User: A loop tryptophan flanked by glycines stands out at this site on YjbR, a protein from Actinomycetes.

The target sequence, possibly a single domain, is: MPDRPDVPPALVERLRGLLRFPECHEEDAWTGVRWRVRKATVAHVFGGEDQLFRVTFRAEPQEVRAFEHLGHPYFRAGWGVDAVGVVLDGGTDWDEMAELLTDSYCIQAPRQLADAVDRPEPAG

The starting minibinder, 67 residues long, is: GPFSKREIELLEKLDKDFDLEKIDENMDKFSPAGQKMLKRMLKYIAALPYEEAKKEFKKFLESVKNQ

Computed backbone of the complex, before any changes:
């Protein structure tokens, strides 16, 4: 089989732009690419062989259940009990994705970092 | 099979509280051959919804336990 990247570089670049949070670092994972704050995973993008790319992220428990109920493109991901995945395609709502990834960061990050993102300082 | 008894015990612990991130965090505790087999299986199950991924991991575990 041809040796192909797990995730297209353009997709990783798009997600990187949405994950520019304090102390949030991009790294290669066992498959695909993930972003972590300290040791907590905020997002993970993977897929490739079936041309279905997915991003997973954390959500509040009732939100996870709501996404799972809605079904495709959402699914409950295998990152314990509080992870959601989205199958990415040409119809992906990237404004919504930005909000969901920000929410994931705020769940995973230490409180002080999360508060800075959730409540930015007023303009001086 | 490709997993020692101690490695099978580790897989059983990981199955008890299924979480792909915990499996990844423990990857270096397996032999290179075990890591290769496990990574291939995990790449497949990461694409599945949680309940299906959990069931497939358990099937994998039972397969490697059965001789």
């Amino acid at each position: 089989m041809p040796d192909r990247p797990d995730v297209p570089p353009a997709l990783v670049e798009r997600l990187r732009g949405l994950l520019r949070f304090p102390e949030c670092h991009e790294e290669d994972a066992w498959t695909g690419v993930r972003w972590r704050v300290r040791k907590a995973t905020v997002a993970h993008v993977f897929g490739g062989e079936d041309q279905l790319f997915r991003v997973t992220f954390r959500a509040e428990p009732q939100e996870v259940r709501a996404f799972e109920h809605l079904g495709h493109p959402y699914f409950r991901a295998g990152w314990g009990v509080d992870a959601v995945g989205v199958v990415l395609d040409g119809g992906t709502d990237w404004d919504e994705m930005a909000e969901l990834l920000t929410d994931s960061y705020c769940i995973q990050a230490p409180r002080q970092l999360a508060d800075a993102v959730d409540r930015p300082e007023p303009a001086g | 099979g490709p997993f020692s008894k101690r490695e099978i015990e580790l897989l059983e612990k990981l199955d008890k509280d299924f979480d792909l991130e915990k499996i990844d965090e423990n990857m270096d505790k397996f032999s290179p051959a075990g890591q290769k087999m496990l990574k291939r299986m995990l790449k497949y199950i990461a694409a599945l919804p949680y309940e299906e991924a959990k069931k497939e991991f358990k099937k994998f575990l039972e397969s490697v336990k059965n001789q």

What are the binding judgments based on?

Advisor: Every structure and every verdict on binding comes from a computed prediction, and none is measured.

User: The first trial makes the binder mutations L42V, in helix 3, and L48F, in a loop. What happens?

Advisor: Neither leucine has contacts to describe, since the starting design has no reliable placement. With both mutations it is far more likely to bind, by the model, and becomes the current lead. V42 rests against target W30 and W79, while F48 grazes target F75, R76 and G78. The smaller valine may fit the tryptophans better, but the credit cannot be divided.

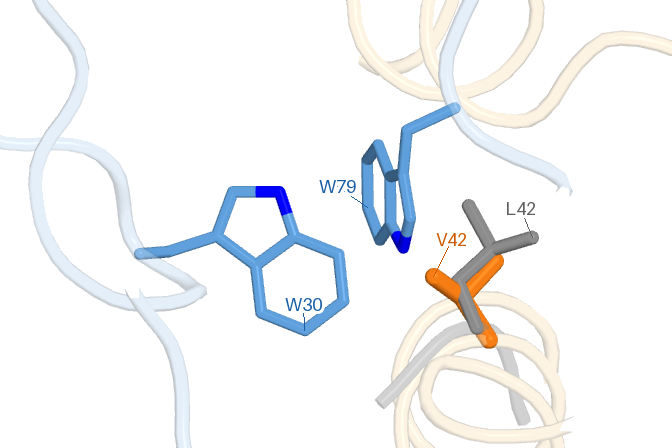
L42V is shown with target W30 and W79, with the old side chain gray, the new one orange and target residues blue. In every panel, a dashed line is a polar contact in that particular model; the text counts only contacts that most of the models share.

User: What about K39L with Y50E?

Advisor: Binder K39 leans on target W30. Y50, in helix 4, lies against target R76 and G78 and forms a backbone hydrogen bond with that arginine. The model makes binding far less likely, and no dependable pose remains. Losing the tyrosine ring's packing is a plausible cause, though K39L may contribute.

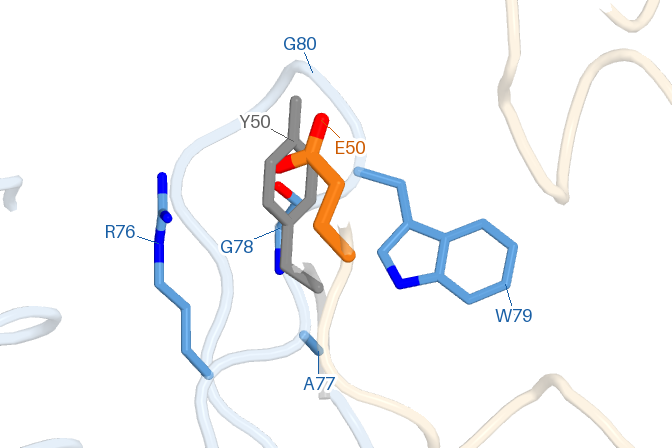
Y50E appears beside target R76, A77, G78, W79 and G80.

User: How does D19T fare?

Advisor: This loop aspartate touches target G80 and hydrogen-bonds to its backbone. Threonine raises the predicted likelihood of binding and is carried forward. It gives up that bond but contacts both G80 and V81 of the target. Binder E21 gains a backbone hydrogen bond with target W79 while losing its packing against target T41, and binder E25 loses a salt bridge to target R36. Threonine's methyl group may suit the nonpolar valine.

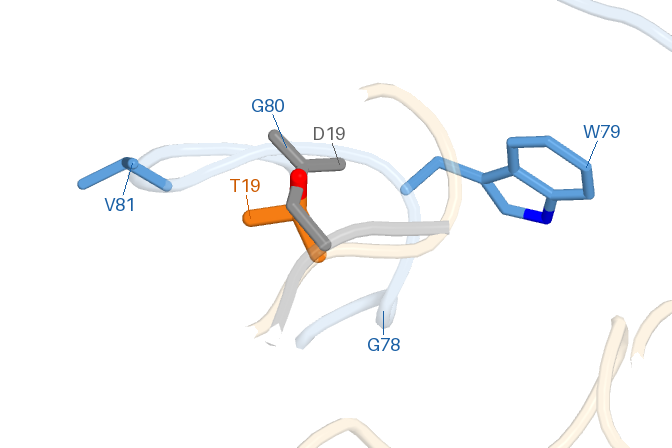
D19T is drawn with target G78, W79, G80 and V81.

User: And E21D, in helix 2?

Advisor: The glutamate hydrogen-bonds to target T41, forms a salt bridge with target R58, and meets target W79 through packing and a backbone bond. The variant is less likely to bind, by the model. D21 keeps all but the T41 bond, and binder K43 comes away from target W30. The shorter acid may reach less well in this version of the helix.

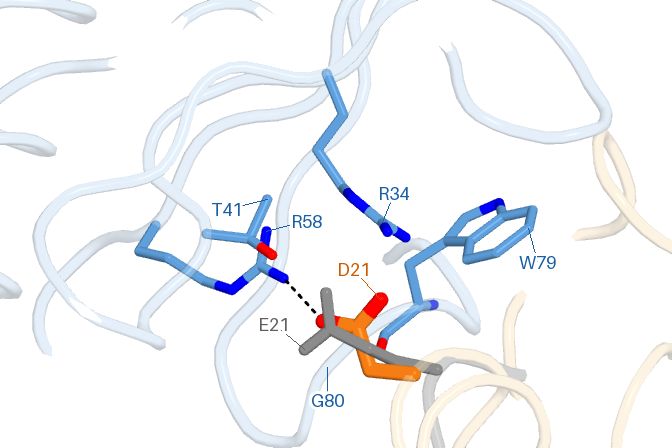
E21D is shown among target R34, T41, R58, W79 and G80.

User: What does F60W do in helix 4?

Advisor: F60 has no lasting contact with the target. Binding becomes far less likely in the prediction. The tryptophan makes no lasting contact either, so the interface offers no explanation; perhaps the larger ring disturbs the binder's own fold.

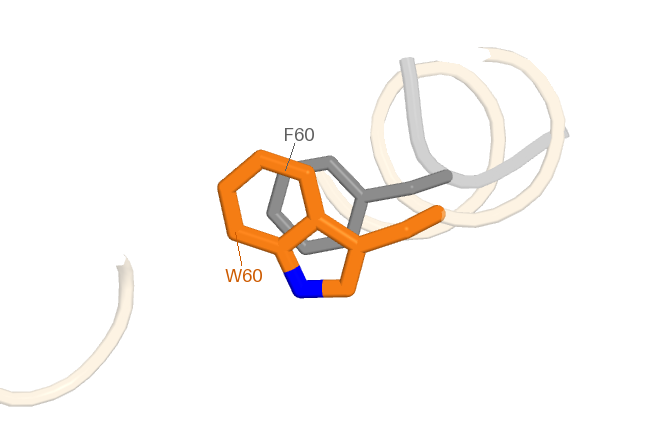
F60W is shown with no target residue near enough to draw.

User: Suppose L20M comes with F48S?

Advisor: L20, in helix 2, sits against target G78 and W79, with a backbone bond to the glycine, and F48 skims target F75, R76 and G78. By the model, this pair is far less likely to bind, and its placement is uncertain. Serine may remove support for the binder's loop, but its effect is not isolated.

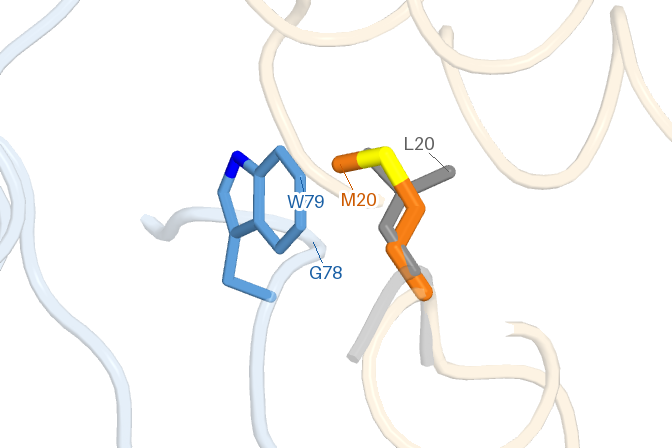
L20M appears with target G78 and W79.

User: What about T19S together with E21D?

Advisor: T19 touches target G80 and V81, and E21 engages target T41, R58 and W79. The modelled chance of binding falls steeply. D21 keeps all those partners this time, while S19 loses V81. That suggests threonine's methyl matters, although the aspartate may share the blame.

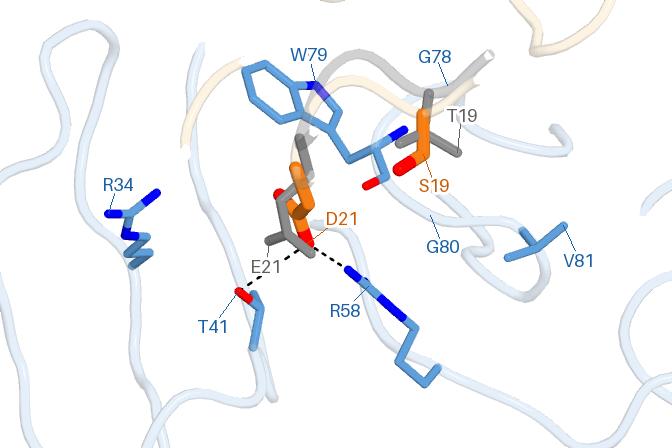
E21D and T19S are drawn with target R34, T41, R58, G78, W79, G80 and V81.

User: And E21L?

Advisor: This replaces the acid that bonds to target T41 and R58 with a hydrocarbon. The design is far less likely to bind, according to the model, which cannot settle on a pose. Presumably this polar, positive patch needs a carboxylate.

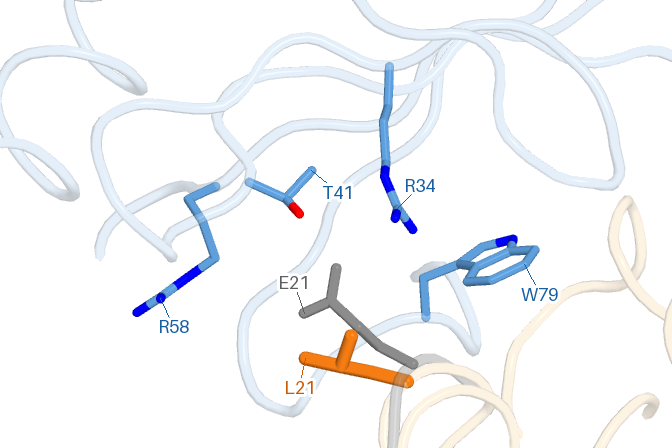
E21L is shown beside target R34, T41, R58 and W79.

User: What happens with Y50A?

Advisor: The tyrosine covers target R76 and G78 and pairs with the arginine's backbone. Alanine leaves predicted binding far less likely. The backbone bond and R76 contact survive, and binder M27 now reaches target W30, but the G78 contact goes. As with Y50E, the ring's broad surface seems to be missed.

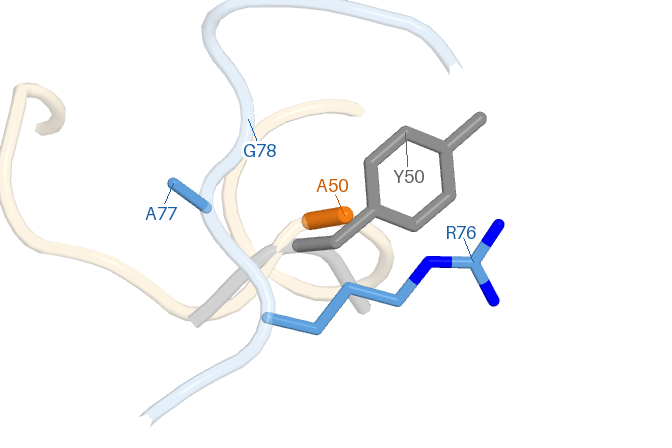
Y50A appears with target R76, A77 and G78.

User: How does L20M do alone?

Advisor: The leucine nestles against target G78 and W79, bonded to the glycine's backbone. The model rates the variant less likely to bind. Methionine keeps the same contacts, so they don't explain the drop, though its greater flexibility might. The larger loss alongside F48S suggests that the serine does harm of its own.

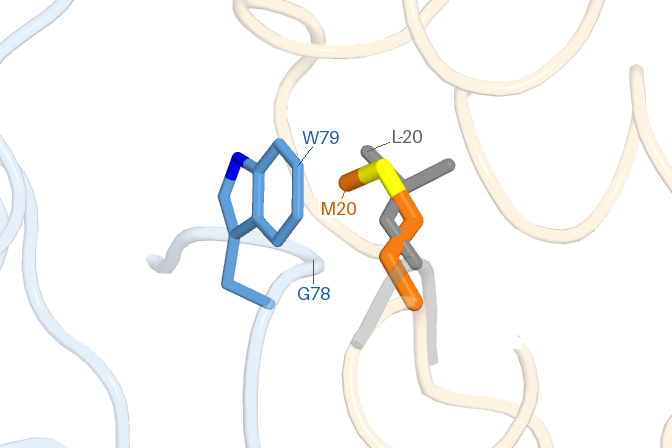
L20M is drawn next to target G78 and W79.

User: And the loop mutation F18Q?

Advisor: F18 only brushes target G78. With glutamine, binding is computed to be far less likely, and there is no trustworthy pose. So light a contact hardly accounts for that; the ring may instead brace the binder's loop.

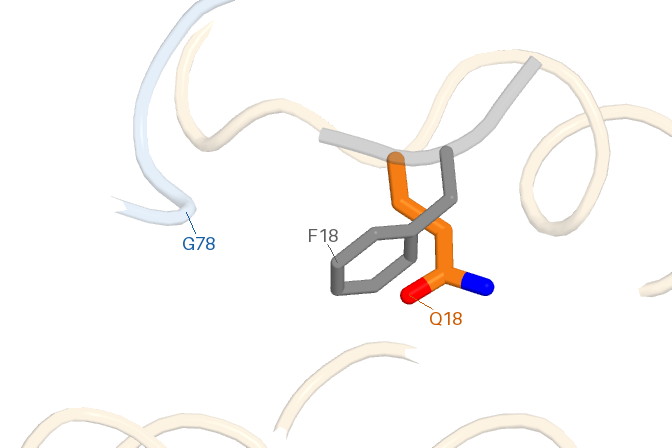
F18Q, laid onto the earlier design's pose, is shown with target G78.

User: What comes of T19L plus K39E?

Advisor: T19 meets target G80 and V81, while K39 lies on target W30. The result is far less likely to bind, by the model, and lacks a clear placement. Leucine could crowd the target loop, or the charge reversal could be unfavorable; this trial cannot separate them.

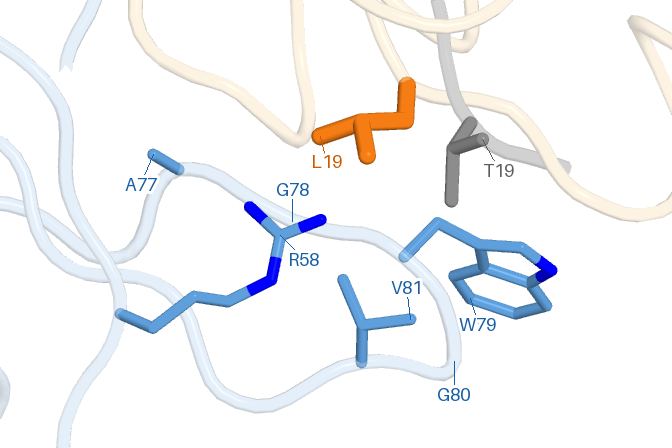
T19L appears among target R58, A77, G78, W79, G80 and V81.

User: What if T19N, L20I, E21D and V42Y come together?

Advisor: Binder residues 19 to 21 line the target loop from G78 to V81, with E21 also reaching target T41 and R58, and V42 touches target W30 and W79. Predicted odds of binding drop sharply, with no convincing pose. Tyrosine may be too bulky beside the tryptophans, but any of these mutations could contribute.

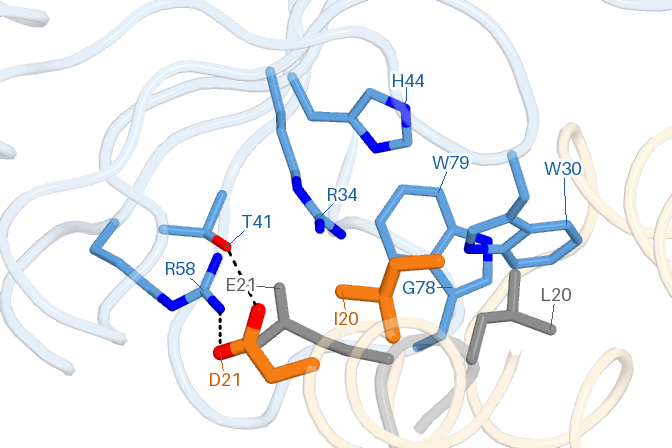
L20I and E21D are shown with target W30, R34, T41, H44, R58, G78 and W79.

User: And E21D, D24E, E25D and Q35L?

Advisor: In helix 2, E21 holds target T41, R58 and W79. D24 packs against and hydrogen-bonds to target W30 and pairs with target R34, while E25 just reaches target R36. Q35, in helix 3, has no persistent partner. This combination is more likely to bind, by the model, and becomes the current lead.

D21 keeps the glutamate's partners and adds a salt bridge to target R34. E24 lies against target A29, W30 and W79, hydrogen-bonding to the W30 backbone and to both backbone and side chain of target T31. D25 bridges to target R34 and R36. Binder L35 and M27 now touch target W30 as binder V42 and K43 leave it, and binder K39 pairs with target D3. Since E21D alone is unfavorable, the acids may work as a set, or the new leucine may outweigh its cost.

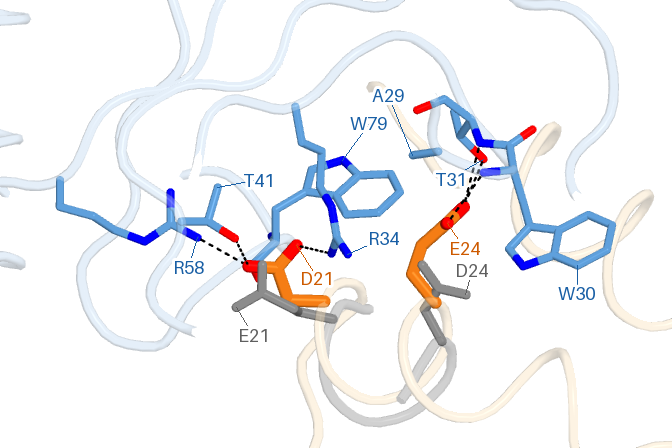
E21D and D24E are drawn with target A29, W30, T31, R34, T41, R58 and W79.

User: What does Y44F do in helix 3?

Advisor: Y44 makes glancing contact with target E49. Removing its hydroxyl lowers the modelled likelihood of binding. Phenylalanine grazes the same residue, so the contacts leave this unexplained.

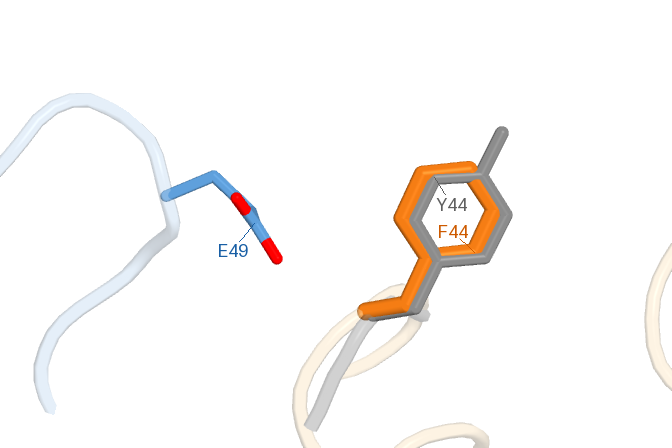
Y44F appears beside target E49.

User: And K36E, in the same helix?

Advisor: K36 has no consistent target contact. The model finds the variant more likely to bind, so the mutation is kept. E36 has no regular partner either. Added negative charge might suit this arginine-rich site from a distance, but no contact shows it.

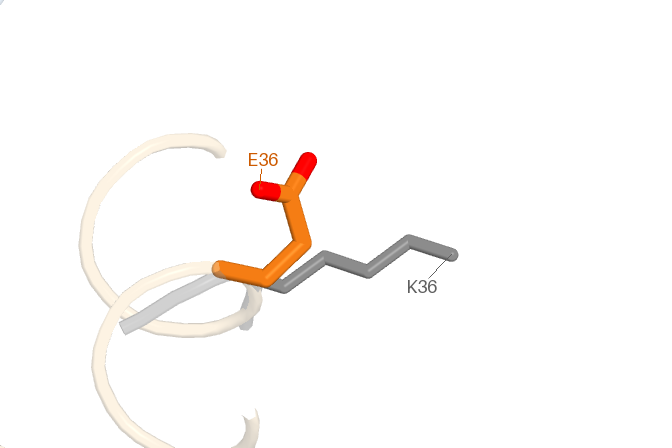
K36E is shown with no target residue close enough to draw.

User: Which design comes out best overall?

Advisor: The one carrying D19T, E21D, D24E, E25D, Q35L, K36E, L42V and L48F. By the model, it is far more likely to bind than the start, and its interface is confidently predicted.

Its sequence is: GPFSKREIELLEKLDKDFTLDKIEDNMDKFSPAGLEMLKRMVKYIAAFPYEEAKKEFKKFLESVKNQ

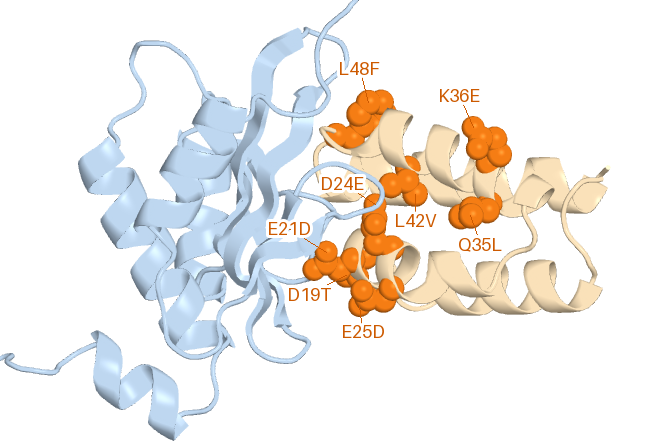
The whole final complex is shown with the target pale blue, the binder pale orange and side chains that differ from the start as orange spheres.

User: So what does this target want from a binder?

Advisor: The predictions favor covering its tryptophans and offering acids to its arginines. Binder L20, V42 and A46 give target W79 compact nonpolar partners, while binder M27, L35 and the long chain of K39 cover target W30. Binder E24 touches both rings and hydrogen-bonds to target T31. Binder D21 pairs with target R34 and R58, D25 with target R34 and R36, and E51 with target R76. Binder residues 20, 21 and 50 add backbone hydrogen bonds, with threonine favored at 19 and tyrosine at 50 for packing.

They disfavor a nonpolar residue at binder position 21, shortening that acid on its own, methionine at 20 and losing the ring at 50. They also favor keeping binder F18, Y44 and F60, even though these make little or no contact with the target.